The target is prefoldin subunit 4, from Metazoa.

Target sequence: MTAPSTKEGVKDVEVEKEDQMRINLFARKNARLLDIREKITEKEKELQNLEDASDELMMGDSDIPVPYQVGETFIHVKEEEAQEIMEKAKERLQEELTKLKTSSETIEGVMTHLKVQLYSKFGDNINLEAE

Starting binder sequence: SRARRRARKRLKEAAAVAREALEEGGLRPKSDEFDRHYQRARRAIAGLEGEDRERFEFLLQELETAWRVAVETGDPEDVEDLAASVAMVEDE

Here is the predicted structure of the unmutated complex.
Amino acid sequence: MTAPSTKEGVKDVEVEKEDQMRINLFARKNARLLDIREKITEKEKELQNLEDASDELMMGDSDIPVPYQVGETFIHVKEEEAQEIMEKAKERLQEELTKLKTSSETIEGVMTHLKVQLYSKFGDNINLEAE
Amino acid sequence: SRARRRARKRLKEAAAVAREALEEGGLRPKSDEFDRHYQRARRAIAGLEGEDRERFEFLLQELETAWRVAVETGDPEDVEDLAASVAMVEDE
Repeated sequence: MTAPSTKEGVKDVEVEKEDQMRINLFARKNARLLDIREKITEKEKELQNLEDASDELMMGDSDIPVPYQVGETFIHVKEEEAQEIMEKAKERLQEELTKLKTSSETIEGVMTHLKVQLYSKFGDNINLEAE
Repeated sequence: SRARRRARKRLKEAAAVAREALEEGGLRPKSDEFDRHYQRARRAIAGLEGEDRERFEFLLQELETAWRVAVETGDPEDVEDLAASVAMVEDE
């Protein structure tokens, strides 16, 4: 579900201005939640890639400088420098993931509260479930 | 009703702090001020009953939640979400 909806016909329940505001808020929060979940997935993949690269570096020939991407350009660094750079990148990704996950939990709480309120008033006349 | 007008005023004052922070581009430096206005609004709203209390609590809680998320992440999309929640209060 990308947007909440009301169904016509079972019961003559009038949609007040406050109800429309809650429906709009739910839709906005749901869209943001989906965006956050996508970002979490992307960053988890980046973290796994860094972990794989770090493991590969440990198993490789330590005398050969390794390429490291800076924007569109690669530079070559010593293994110790590469490991340090990757460790700092992992720390940043973990911090970002923690913030995103905390945010998603907060948004889910708002959406759960809105669901209770909207289902209490509209019952089967509204569909707030995500696919 | 004087209580309703006071609660509405306090709610709008909290939103004004958030609006100022958005315009200045820094939420975190305003966190103590926002919390003070949030608490004042919460106390004033607690003095209400019925639909007025329910509506103002809903708006204040959404404002606080959006503030907290925007501060935590710093993400431009969460800042936009806060701006939308501020606008909801401003329309009150």

Every structure here is a computed model of target and binder, and every outcome is a prediction rather than a measurement.

The first candidate swapped Asp78→His in the binder's fourth helix and was expected to be a much weaker binder than the starting design. Asp78 had formed a salt bridge with the target's Arg32, and with histidine there the complex could not be modeled with confidence. A bulkier, mostly neutral ring was probably a poor partner for the positive arginine.

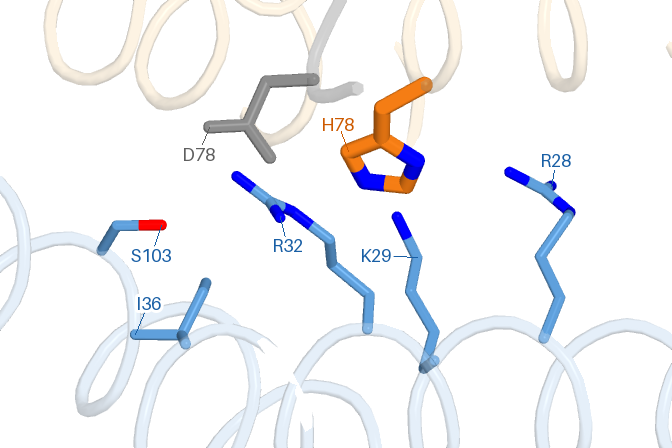
Asp78→His laid onto the earlier pose near the target's Arg32, with the old side chain gray, the new one orange and target residues blue. Dashes in these pictures mark polar contacts in a single prediction; the description keeps to bonds found in a majority of the models.

Asp78→Glu came next, giving a candidate expected to bind more weakly. Glutamate kept the negative charge that had paired with the target's Arg32, yet no reliable pose emerged. Its extra methylene may have pushed the carboxylate out of position, suggesting that length mattered here as well as charge. The starting sequence remained the working design.

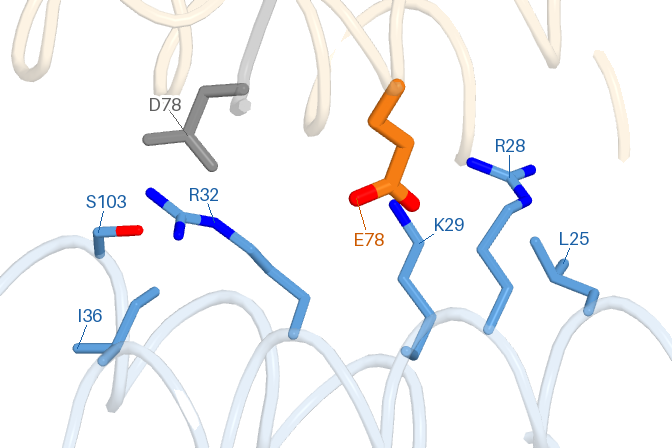
Asp78→Glu laid onto the earlier pose, with the target's Arg28, Lys29 and Arg32.

Arg6→Glu and Glu77→Lys were tried together, and the result was expected to be a stronger binder. Position 6, in the first helix, had no steady target contact in either form. In the fourth helix, Glu77 had made salt bridges with the target's Arg32 and Lys39 but sat close to the like-charged Asp35. Lysine gave up those bridges and still packed against Arg32. Relief from repulsion by Asp35 may have helped, though neither swap could be credited alone. Both entered the working design.

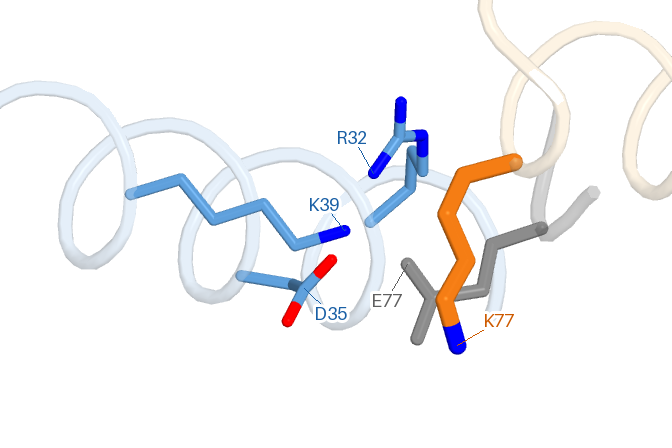
Glu77→Lys beside the target's Arg32, Asp35 and Lys39.

With Asp75→Val, the candidate was expected to bind far more weakly than the working design. Asp75, in the loop between the binder's third and fourth helices, had been another salt-bridge partner for the target's Arg32. The variant had no dependable pose. Valine offered no charge to the arginine, and its branched side chain may also have suited the loop poorly.

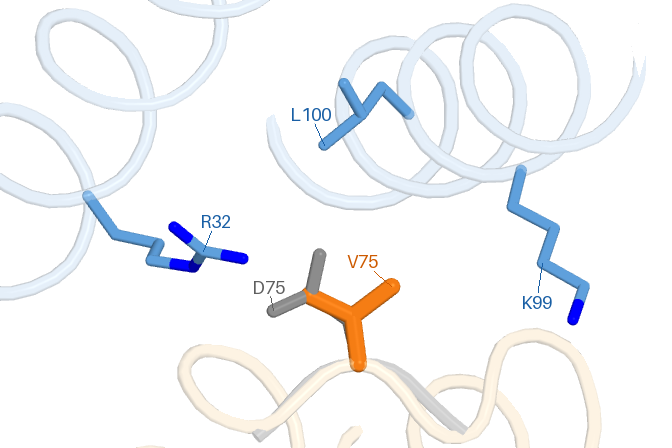
Asp75→Val laid onto the earlier pose, with the target's Arg32, Lys99 and Leu100.

The next candidate combined Arg55→Ile and Glu72→Lys in the third helix, and a much weaker binder was predicted. Arg55 had packed against the target's Glu18 and Met21, while Glu72 had only grazed its Thr102. The modeled placement became uncertain. Isoleucine may have lacked arginine's reach, or the new lysine may have been repelled by the target's nearby Lys99, but the pairing left the cause open.

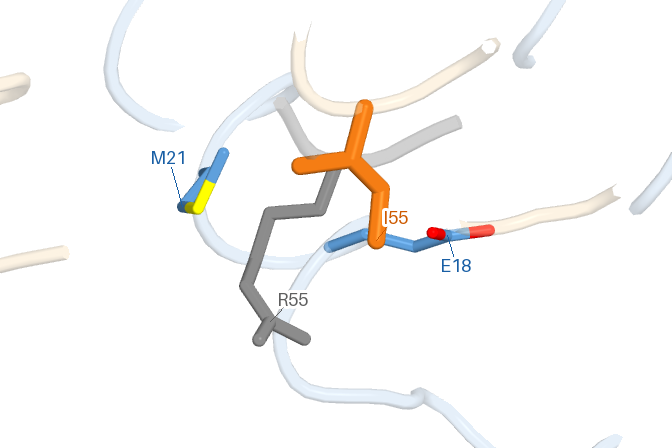
Arg55→Ile near the target's Glu18 and Met21.

Thr65→Ser, also in the third helix, was expected to make a stronger binder. Threonine had packed against the target's Val110, whereas serine only brushed Val110 and Thr106. The binder's Phe58 exchanged its contact with the target's Arg22 for one with His113, and its Lys77 came close to the positive Arg32. Losing a methyl group may have let the helix settle differently, although the contacts gave no clear explanation. Ser65 was carried forward.

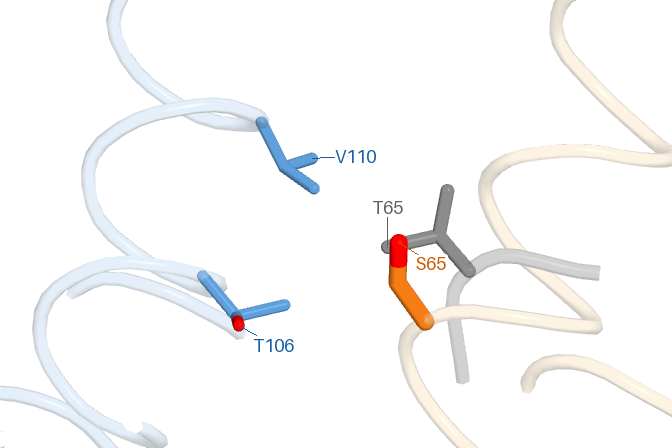
Thr65→Ser facing the target's Thr106 and Val110.

After Lys77→Pro, a weaker binder was expected. In the working design, Lys77 now formed a salt bridge with the target's Asp35 while lying against Arg32, and proline kept only the packing. Further along the helix, the binder's Asp81 and Ser85 lost hydrogen bonds to the target's Arg28, and Ala84 lost contact with it. Besides removing the charge, proline's rigid backbone may have shifted the fourth helix.

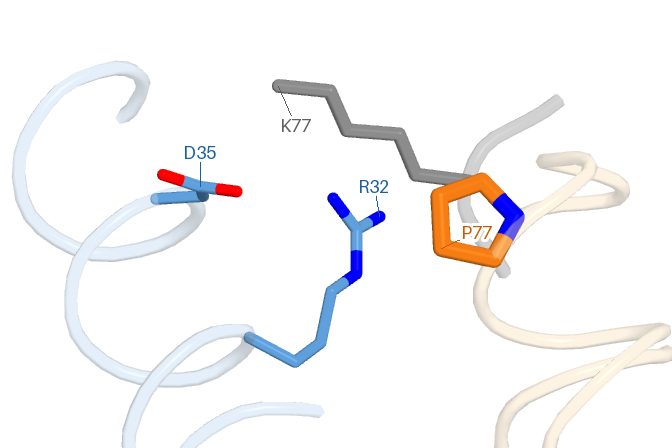
Lys77→Pro with the target's Arg32 and Asp35.

Glu62→Asp was then paired with Glu72→Lys, and this candidate was expected to be a far weaker binder. In the third helix, Glu62 had rested on the target's Leu25 and formed a salt bridge with Lys29, while Glu72 had packed against Lys99. No convincing pose was found. Aspartate may have been too short to serve both partners. Lys72 had now appeared in two unfavorable pairs, which made it suspect without isolating its effect.

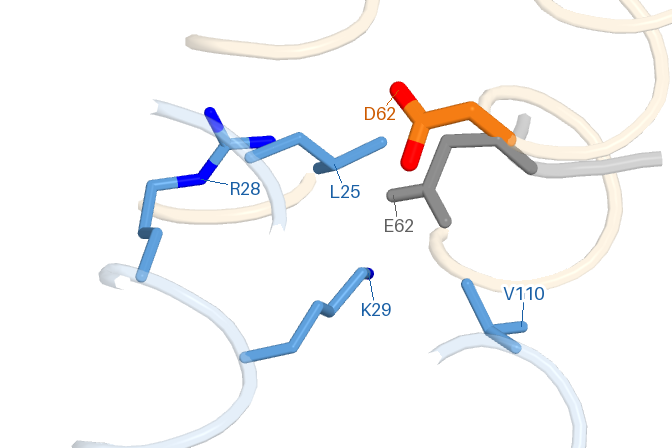
Glu62→Asp among the target's Leu25, Arg28, Lys29 and Val110.

Another third-helix pair, Leu59→Phe and Ala66→Ile, gave a candidate predicted to bind much more weakly. Leu59 had made only glancing contact with the target's Met21, as had Ala66 with Lys29. With both enlarged, the binder could not be placed reliably. Either swap might have crowded the interface or disturbed the binder's own fold, since a light contact need not mean there is room to fill.

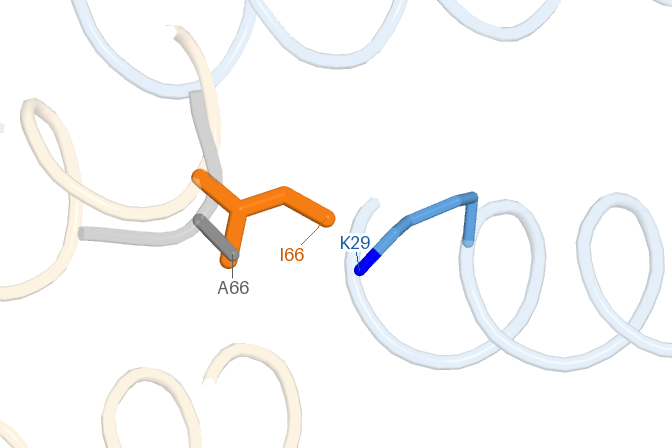
Ala66→Ile next to the target's Lys29.

Glu62→Trp, made on its own, was expected to yield a weaker binder. Tryptophan still packed against the target's Leu25 but could not keep the salt bridge with Lys29. The binder's Phe58 moved from the target's His113 toward Met21 and Arg22, and its Gln61 gained a hydrogen bond to His113. Contacts from binder Glu72 to target Lys99 and the backbone hydrogen bond between binder Asp81 and target Arg28 disappeared. The large ring apparently did not compensate for the lost charge pairing.

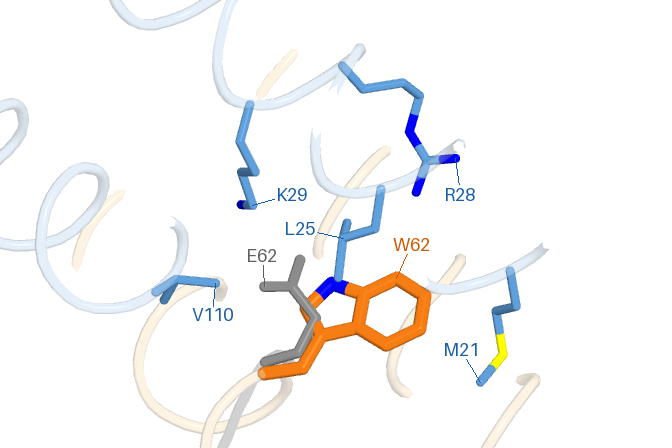
Glu62→Trp with the target's Met21, Leu25, Arg28 and Lys29.

The candidate carrying Ser85→Gly, in the fourth helix, was expected to be a much weaker binder. Serine had hydrogen-bonded to the target's Arg28, and glycine made no lasting contact. The binder's Asp81 also lost its backbone hydrogen bond with Arg28, while Phe58 and Glu72 slipped off the target's His113 and Lys99, respectively. Glycine probably both removed a polar anchor and loosened the helix.

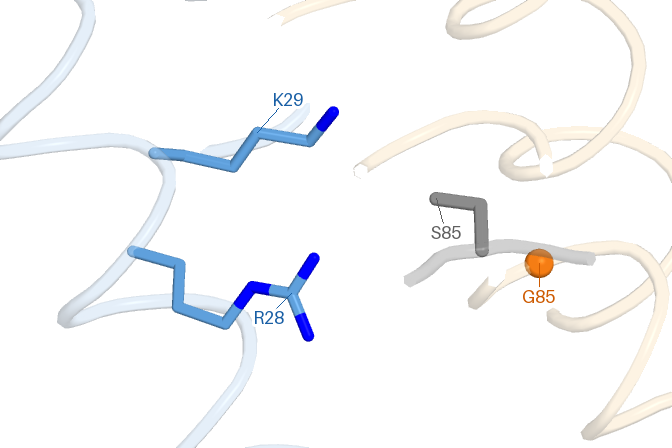
Ser85→Gly near the target's Arg28 and Lys29.

Pro29→Glu, in the binder's second helix, produced a candidate expected to bind more strongly. Neither residue touched the target consistently, so the contacts did not explain the gain. Glutamate generally suits a helix better than proline does, and its negative charge may have complemented the target's basic face from a distance. The swap joined the working design.

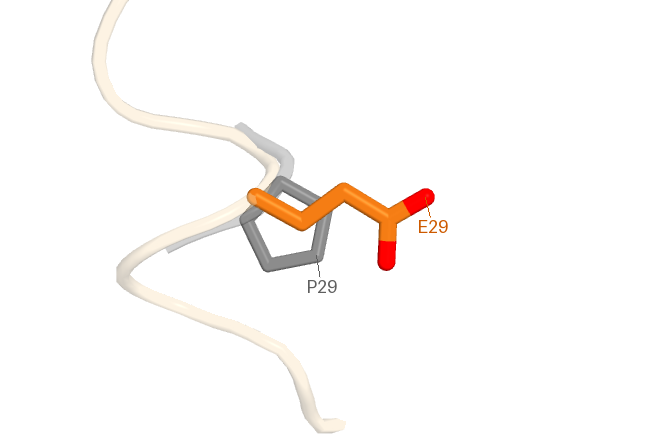
Pro29→Glu, with no target residue close enough to be drawn.

For Ala84→Phe, in the fourth helix, the expectation was a weaker binder. Alanine had packed against the target's Arg28, and phenylalanine reached Asn24 and Leu25 as well. However, the binder's Asp81 and Ser85 lost their hydrogen bonds to Arg28, and Asp81 lost its salt bridge with Lys29. The ring seemed to gain packing by displacing more valuable polar contacts.

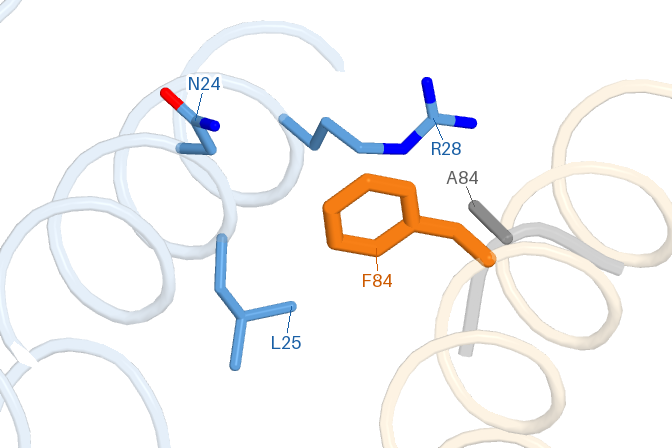
Ala84→Phe against the target's Asn24, Leu25 and Arg28.

Lys77→Phe was expected to leave the binder far weaker. Lysine had lain along the target's Arg32 and paired with Asp35, whereas the phenylalanine variant had no trustworthy pose. Aromatic rings can stack on arginine, but this one offered nothing to the aspartate and was probably ill suited to such charged surroundings.

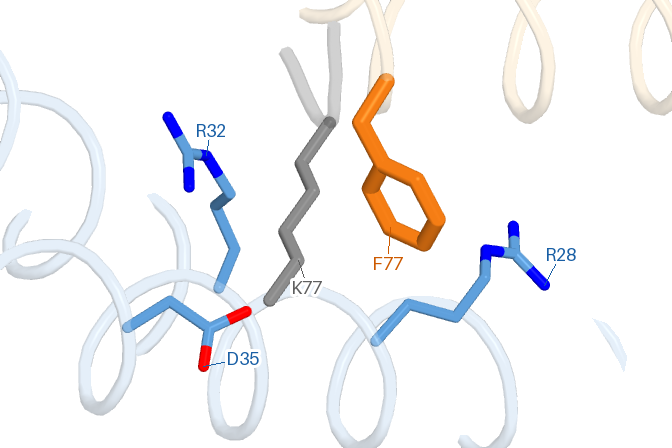
Lys77→Phe with the target's Arg28, Arg32 and Asp35.

Shortening a third-helix side chain by Glu72→Asp gave a candidate expected to be a stronger binder. In the latest model of the working design, Glu72 had hydrogen-bonded to the target's Ser103, while aspartate packed against Lys99 instead. The binder's Asp81 gained packing on the target's Arg32, and Lys77 no longer sat close to that arginine's charge. The shorter acid may have allowed a better fit around Arg32 while keeping a negative charge near Lys99. Asp72 was retained.

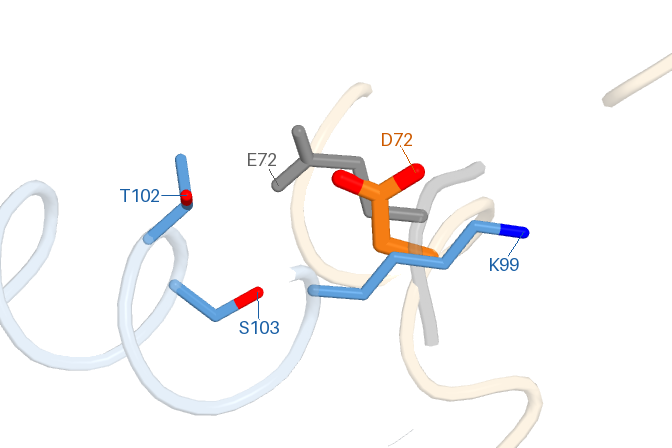
Glu72→Asp beside the target's Lys99, Thr102 and Ser103.

Asp78→Ser followed, and a much weaker binder was predicted. Aspartate had both packed against the target's Arg32 and formed a salt bridge with it, but serine hardly reached it. The binder's Asp81 lost its packing on Arg32, Phe58 left the target's Val110, and Asp75 drew near the like-charged Asp35. Together with the histidine and glutamate results, this suggested that position 78 needed a side chain both short and negative.

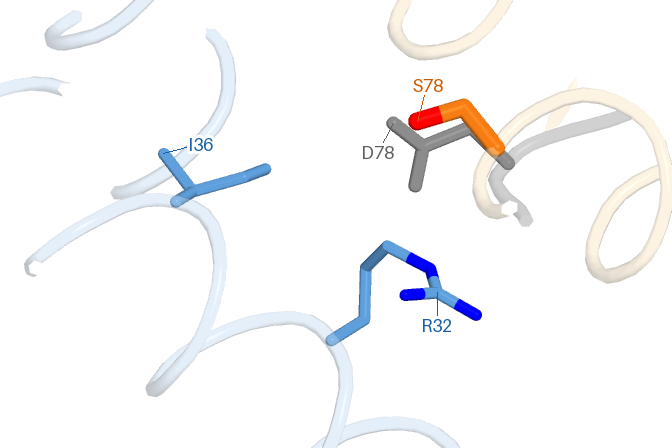
Asp78→Ser near the target's Arg32 and Ile36.

With Lys77→His, the candidate was expected to be a far weaker binder. Histidine preserved the packing on the target's Arg32 but not the salt bridge with Asp35. The binder's Phe58 and Asp72 also lost touch with the target's Val110 and Lys99, respectively. Like proline and phenylalanine, histidine lacked a long, reliably positive side chain, so packing on Arg32 alone appeared insufficient.

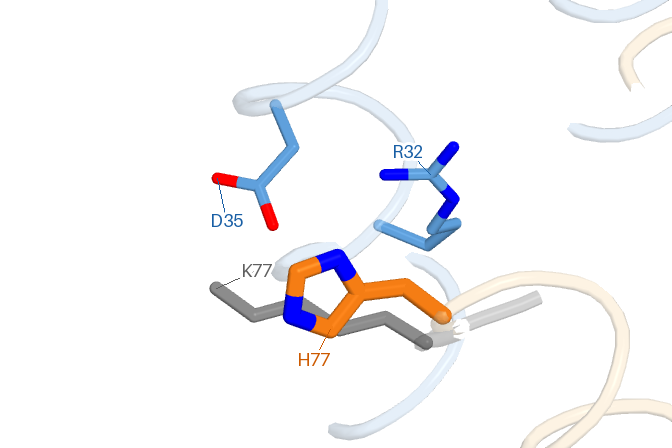
Lys77→His with the target's Arg32 and Asp35.

Phe58→Ala, in the third helix, was expected to give a much weaker binder. The phenylalanine ring had nestled among the target's Leu25, Val110, His113 and Leu114, and without it no pose could be assigned confidently. Alanine's methyl group presumably left this largely hydrophobic patch unfilled.

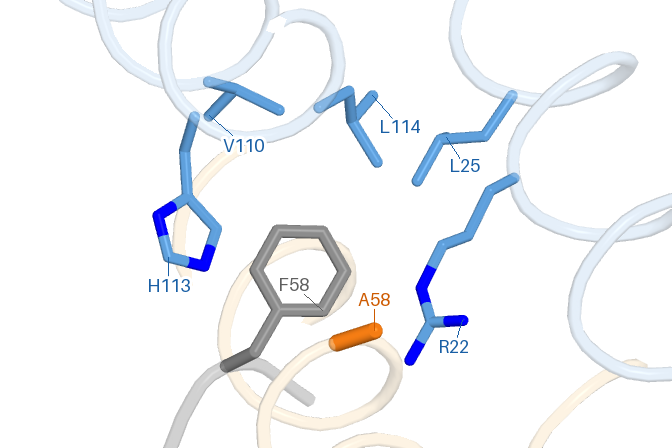
Phe58→Ala amid the target's Arg22, Leu25, Val110, His113 and Leu114.

The best design overall was the working design carrying Arg6→Glu, Pro29→Glu, Thr65→Ser, Glu72→Asp and Glu77→Lys. It was expected to be a far stronger binder than the starting design, and its interface was modeled with confidence.

Final binder sequence: SRARREARKRLKEAAAVAREALEEGGLREKSDEFDRHYQRARRAIAGLEGEDRERFEFLLQELESAWRVAVDTGDPKDVEDLAASVAMVEDE

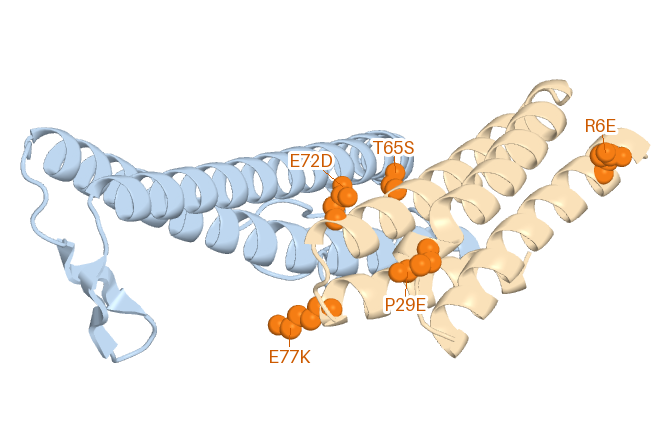
The whole final complex, with the target pale blue, the binder pale orange and side chains that differ from the start as orange spheres.

Against this target, the predictions favored a hydrophobic anchor alongside closely matched charges, presented by the binder's third and fourth helices and the loop between them. The anchor was the large aromatic Phe58, set against the target's Leu25, Val110, His113 and Leu114. In the final model, the binder's Val69 added packing on Ser103, Thr106 and Ile107, Met88 covered Met21 and Leu25, and Arg68 hydrogen-bonded to Thr106, though none of these supporting residues was varied.

The target's basic Arg28, Lys29 and Arg32 were best met by acids: the binder's Asp75 and Asp78 at Arg32, Asp81 at Arg28 and Lys29, and Glu62 at Lys29. The predictions also favored lysine at binder position 77 for the target's Asp35, and a short acid at 72 near its Lys99. Small side chains suited the remaining binder sites, with serine at 65, and alanine at 84 and a hydrogen-bonding serine at 85 beside the target's Arg28. Away from the interface, glutamate was preferred to proline at binder position 29.

The changes to avoid, by these predictions, were removing the ring at binder position 58, neutralizing 75 or 78, lengthening the acid at 78, placing glycine at 85, and putting rings at 62, 77 or 84. Lysine at 72 and added bulk at 59 and 66 were disfavored only in combinations, so their individual effects remained uncertain.